The site on this DUF6894 domain-containing protein from Methylobacterium poses a mixed chemical problem. Hydrophobic side chains from a helix and nearby strands lie among acidic residues, so a binder has to cover a greasy surface while accommodating charges that prefer water. The binder here is a nanobody. None of its versions has been made or assayed; all structures and outcomes are computed.

Target sequence: MLKRFYFDLVKRETILVDETGIEAADLDEAEEQAEVALQELHDSEEVANFDDGWQLAIRDETGAVLRKLPVR

Starting nanobody: QVQLVESGGGLVQAGGSLRLSCAASGSISSINRTGWYRQAPGKQRELVAAIGPFALEKYADSVKGRFTISRDNAKNTVYLQMNSLKPGDTAVYYCNLKKLYRGGSDDYWGQGTQVTVSS

Predicted structure:
Amino acid sequence: MLKRFYFDLVKRETILVDETGIEAADLDEAEEQAEVALQELHDSEEVANFDDGWQLAIRDETGAVLRKLPVR
Amino acid sequence: QVQLVESGGGLVQAGGSLRLSCAASGSISSINRTGWYRQAPGKQRELVAAIGPFALEKYADSVKGRFTISRDNAKNTVYLQMNSLKPGDTAVYYCNLKKLYRGGSDDYWGQGTQVTVSS
């Protein structure tokens, strides 16, 4: 059964909210998809727009933050 | 397979505005990149604006401040608002969906919509 997860970009008090999300079977698969997208940011050099303070927060449908990944 | 249907192109005088729409046949994912490319006769297809991954926006330098990309998740539709149009914006505009996966991506393209800006 697929679940929906959301990927917010966060730094201190700034939150760029993901209103679209993705579908995945579990958190490990959701994290794998997040890592693919973060790699795209690196490959496209868009990561240069983010300093070391940015994180990607993986959130479920209840609003709970389940995991955080560094953007850089 | 994903189908992309573009609309909103046309003929407009310089200084005018147009809004392009691209409806996708399936859900748009926050990790995918969707956006607009354009191609004028004799030129290579170039990126105009894209949104994603993570709702991040990217614009060609030539359109910054004039064009705005946006997304309506409920309608699976991406929009390009084009203001202050110039004759140099004349081109066929193509909607693109780039679906990301480990080690690569798949690209899907719409049929294109003509934008003609007269002086």

Numbering runs sequentially along each chain and follows no antibody scheme. Each candidate is compared with its parent, the best design so far.

## Candidate 1: K98R

The binder's K98, in CDR3, forms a salt bridge with target E40. Is predicted binding worse or better with K98R?

Neither; it is about the same, and the parent stays. Arginine finds no lasting partner, which suggests that this salt bridge is dispensable.

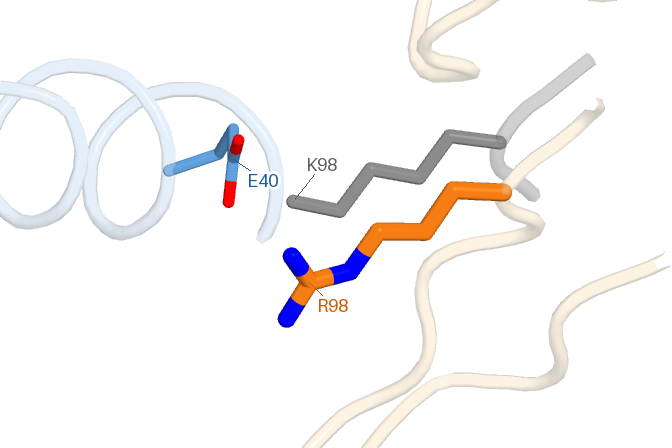
K98R beside target E40, with the old side chain gray, the new one orange and the target blue. Each close-up shows one of several predicted models, with close polar atoms joined by dashes; the text follows the consensus of the predictions, so the two can differ.

## Candidate 2: F54E

In CDR2, F54 nestles among target F7, L9, A37, L38, L41 and L56. Is modelled binding diminished in the F54E variant?

Yes, greatly. The binder can no longer be placed reliably, probably because a carboxylate cannot replace a ring that fits this hydrophobic pocket.

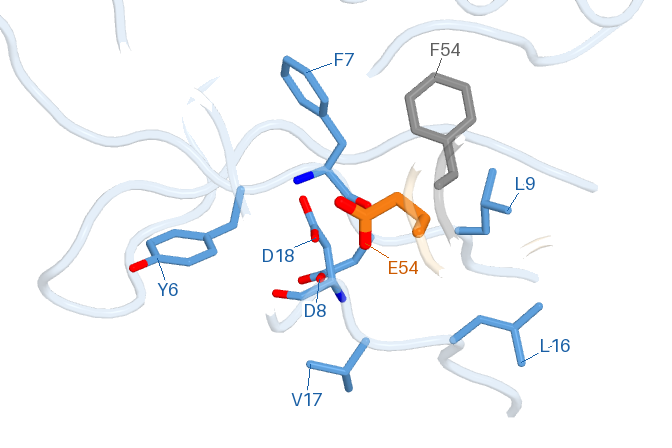
F54E laid onto the parent's pose, near target F7, D8, L9 and D18.

## Candidate 3: F54Y

F54Y adds a hydroxyl to the binder ring in that same pocket. Would it likely compromise the hold on the target?

Yes, severely, by prediction. No dependable pose emerges, suggesting that the pocket lacks room or a polar partner for the hydroxyl.

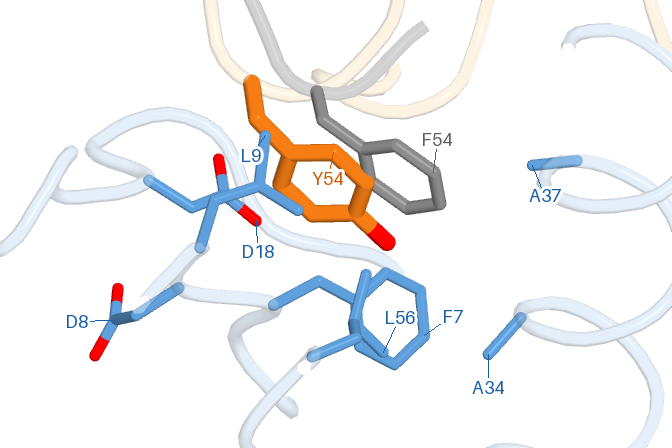
F54Y laid onto the parent's pose, near target F7, L9, A34, A37 and L56.

## Candidate 4: I31W

I31, in CDR1, rests against target F7, I22, Q33 and A37. Is the computed effect of I31W on affinity enhancing, neutral or detrimental?

Detrimental. Tryptophan trades target Q33 for A34, while the binder's S30 loses its hydrogen bond to target D18 and its backbone pairing with G21. The added bulk seems to dislodge its neighbour.

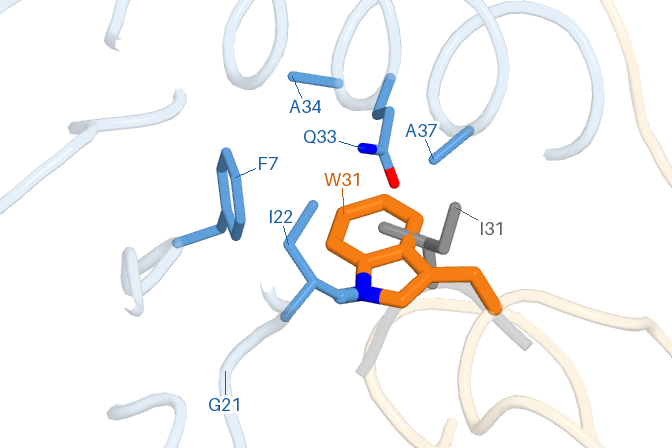
I31W among target F7, G21, I22, Q33, A34 and A37.

## Candidate 5: L56P

The binder's L56, in CDR2, lies against target L41 and F50. Is binding expected to be worse or better with L56P?

Worse. Proline only grazes target L41 and N49, so it probably lacks the reach to cover this hydrophobic patch.

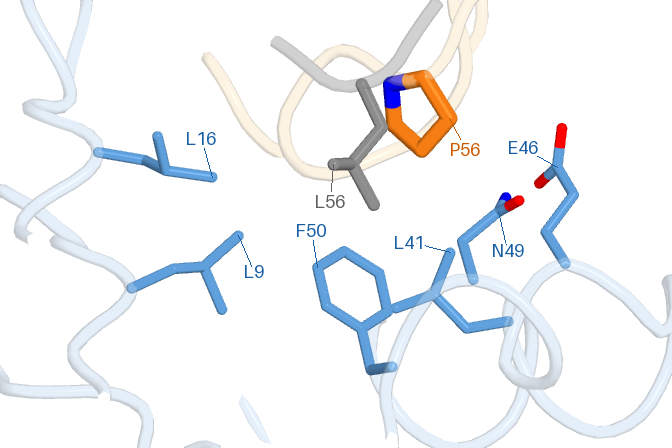
L56P near target L41, N49 and F50.

## Candidate 6: L56E

L56E puts an acid in place of the binder leucine that touches target L41 and F50. Is predicted binding diminished?

Yes, it is. Glutamate still reaches both residues but also meets target E46. Like charges probably repel, and an acid makes a poor cover for a nonpolar surface.

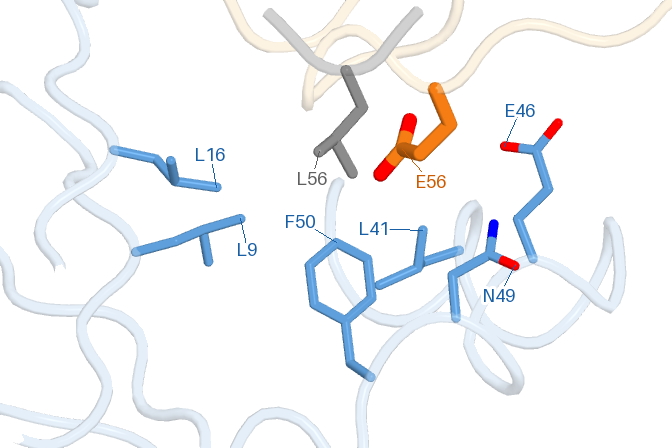
L56E near target L41, E46 and F50.

## Candidate 7: L100F

L100, in CDR3, leans on target E40. Would L100F likely compromise the binder's hold?

Unlikely; the hold is predicted to tighten, and this candidate becomes the parent. F100 also lies against target E40, which loses its contact with binder P53 and its salt bridge with K98. The broader ring may cover the glutamate's carbon chain better, though the contacts alone do not explain the gain.

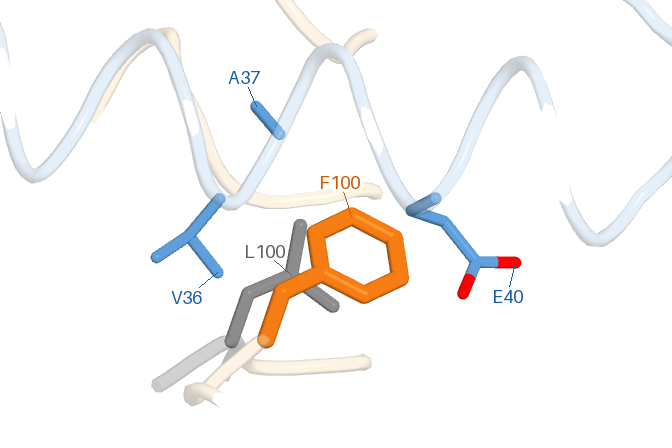
L100F beside target V36, A37 and E40.

## Candidate 8: F54W/R102G

Binder F54 fills the hydrophobic pocket, while R102 in CDR3 pairs with target E32 and touches V36. Is F54W/R102G enhancing, neutral or detrimental for modelled affinity?

Strongly detrimental. The binder shifts, and its S30 loses backbone pairing with target G21. W54 hydrogen-bonds to the backbone of target F7 but packs only against L9, L41 and L56, and G102 merely brushes target Q33. An oversized ring, the missing salt bridge or both could be responsible.

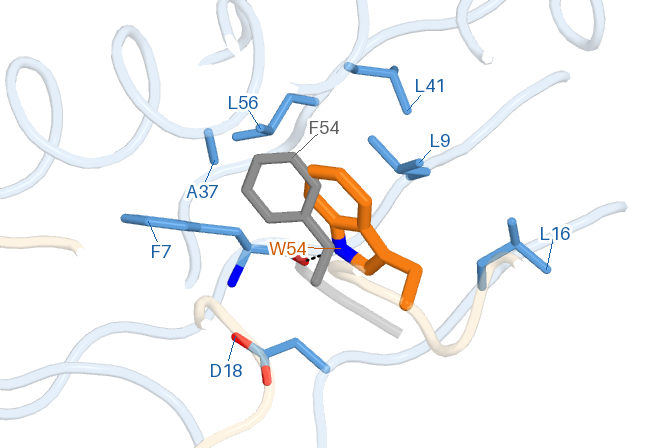
F54W among target F7, L9, A37, L41 and L56.

## Candidate 9: I31V

I31V trims one carbon from the binder side chain that meets target F7, I22, Q33 and A37. Is computed binding worse or better?

Better, and I31V joins L100F in the parent. Valine keeps the same partners, so the contacts offer no clear reason. Given the result with tryptophan, a compact residue may simply fit more easily.

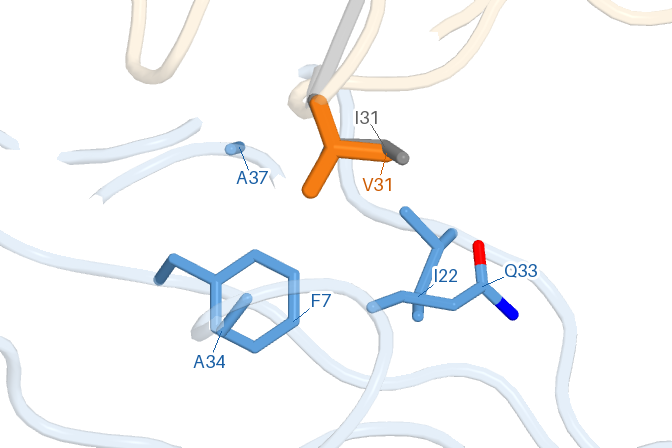
I31V among target F7, I22, Q33 and A37.

## Candidate 10: E57P

E57, in CDR2, makes no persistent contact with the target. Is predicted binding diminished in the E57P variant?

No, it is essentially undiminished, and the parent is retained. Proline does not engage the target either, which may be why the substitution matters little.

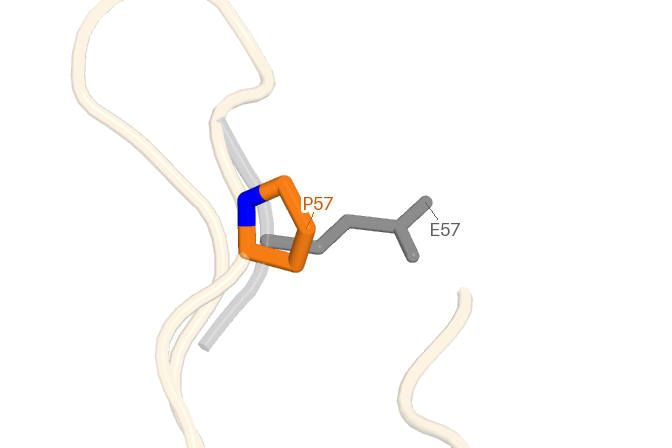
E57P, with no target residue close enough to be drawn.

## Candidate 11: F54G/F100Y

The binder's F54 occupies the pocket, and its F100 covers target E40. Would F54G/F100Y likely compromise the hold?

Yes, the predicted loss is large, and no trustworthy pose remains. Emptying the pocket is a plausible cause, but the tyrosine's effect cannot be separated from it.

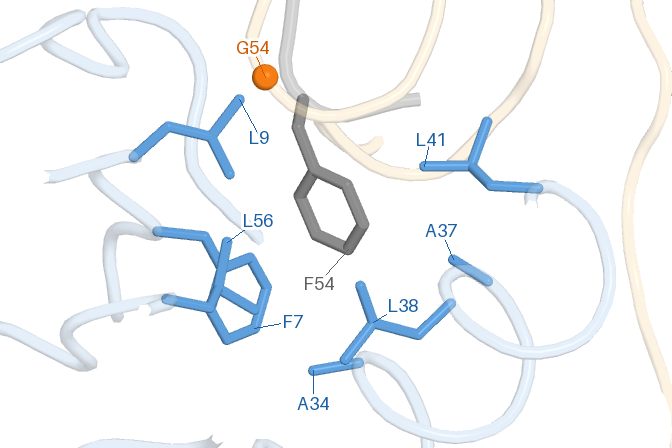
F54G laid onto the parent's pose, among target F7, L9, A37, L38, L41 and L56.

## Candidate 12: F54L

In the current parent, F54 contacts target F7, L9, A34, A37, L38, L41 and L56. Is the expected effect of F54L on affinity enhancing, neutral or detrimental?

Highly detrimental. Leucine misses A34, A37 and L38 on the target helix, and binder P53 and R102 lose their packing against target A37 and V36, respectively. The pocket appears to demand phenylalanine's shape as well as its hydrophobicity.

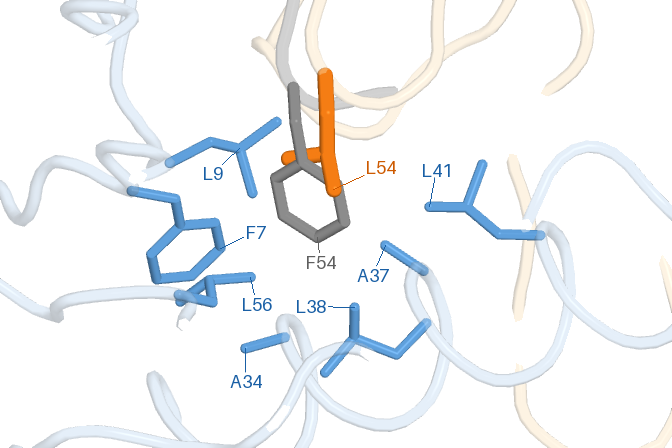
F54L among target F7, L9, A34, A37, L38, L41 and L56.

## Candidate 13: A55G/K58R

In CDR2, A55 has no regular target partner, and K58 just skims target E46. Is modelled binding worse or better with A55G/K58R?

Better, and both substitutions pass into the parent. R58 settles against target E46, G55 stays out of steady contact, and F54 gives up target A34. Arginine's reach or glycine's backbone freedom could help, but neither is tested alone.

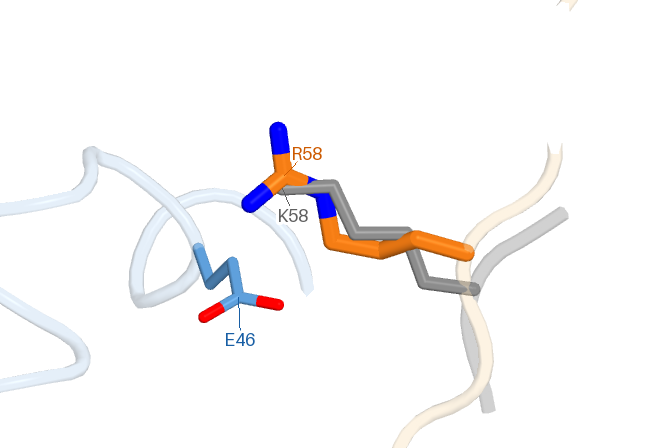
K58R beside target E46.

## Candidate 14: L56V/Y101I

Binder L56 covers target L41 and F50, while Y101 in CDR3 lightly touches target V36. Is computed binding diminished with L56V/Y101I?

Yes, diminished. V56 meets target E46 and F50 but misses L41, and I101 remains marginal. Binder R58 gains a salt bridge to target E46 and a hydrogen bond to the backbone of S44. Lost hydrophobic cover may outweigh those gains, although Y101I could contribute.

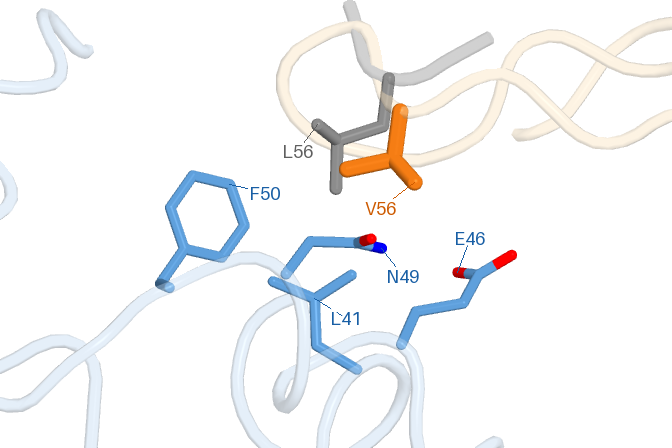
L56V near target L41, E46, N49 and F50.

## Candidate 15: P53V

P53, in CDR2, sits against target A37 and L41. Would P53V likely compromise the binder's hold?

Yes, a weaker hold is predicted. Valine keeps both partners and adds target E40, and the framework gains hydrogen bonds to target E19 and T20. However, binder R33 loses its salt bridge with target E46, and binder L56 leaves target L41. Proline's rigidity may keep the loop in a favorable shape.

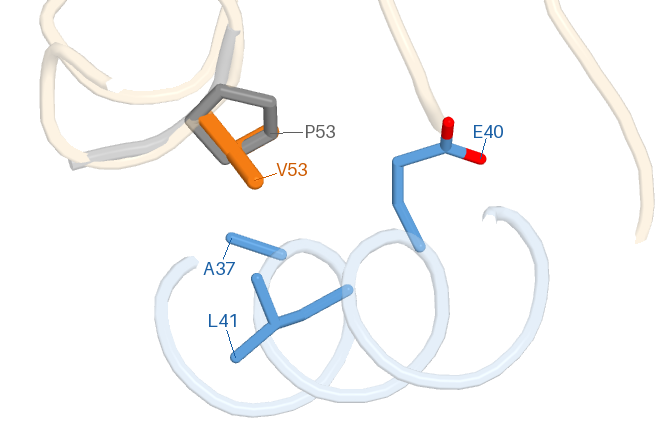
P53V beside target A37, E40 and L41.

## Candidate 16: S30R

S30, in CDR1, lies against target T20 and G21 and hydrogen-bonds to D18 and the G21 backbone. Is S30R enhancing, neutral or detrimental for predicted affinity?

Sharply detrimental. Arginine forms a salt bridge with target D18 but abandons T20 and G21, and binder F54 loses target F7. A long side chain probably keeps the two backbones from pairing.

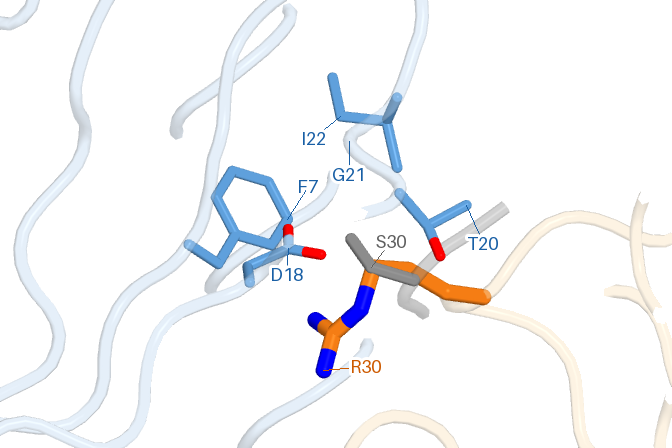
S30R near target F7, D18, T20, G21 and I22.

## Candidate 17: S30H

S30H places a ring where the binder's serine meets target D18, T20 and G21. Is modelled binding diminished?

Yes, drastically, and no credible pose is found. Histidine can form hydrogen bonds but, like arginine, is probably too large for this close approach.

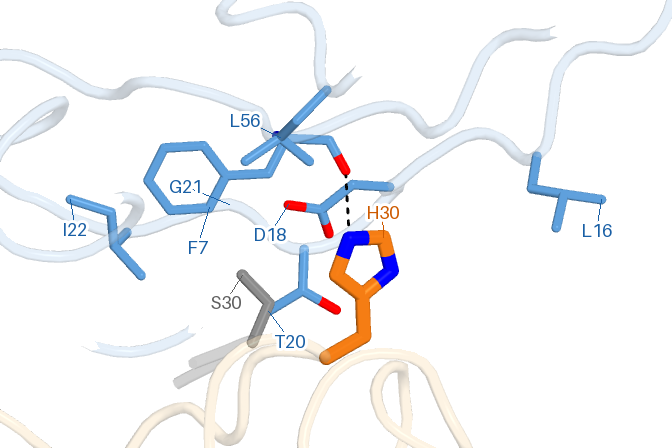
S30H near target D18, T20, G21 and I22.

## What the target wants

The best design carries I31V/A55G/K58R/L100F. It is predicted to bind far better than the starting nanobody, with moderate confidence in the modelled interface.

Final nanobody: QVQLVESGGGLVQAGGSLRLSCAASGSISSVNRTGWYRQAPGKQRELVAAIGPFGLERYADSVKGRFTISRDNAKNTVYLQMNSLKPGDTAVYYCNLKKFYRGGSDDYWGQGTQVTVSS

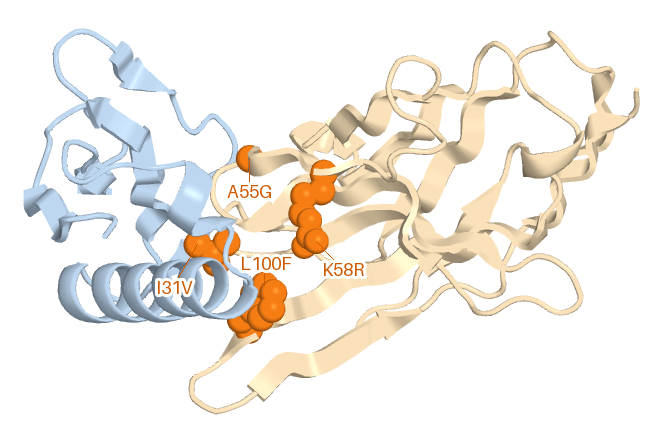
The final complex, with the target pale blue, the binder pale orange and the side chains that differ from the start as orange spheres.

The predictions favor a binder anchored by phenylalanine at 54, in the hydrophobic pocket, and serine at 30, against the target's D18 to G21 loop. Around these, they favor a compact valine at 31, proline at 53, and leucine at 56 to cover target L41 and F50.

Along the acidic edge, phenylalanine is preferred to leucine at binder position 100, over target E40. The favored design also pairs its R33 with target E40 and E46 and its R102 with target E32 and E35, though neither arginine's contribution is isolated. G55 and R58 are supported only as a pair, while the substitutions tried at binder positions 57 and 98 make little difference.

The predictions argue against bulky residues at binder positions 30 and 31, a shorter or acidic side chain at 56, and even conservative replacements at 54. A new salt bridge does not appear to repay the loss of close packing or backbone hydrogen bonds.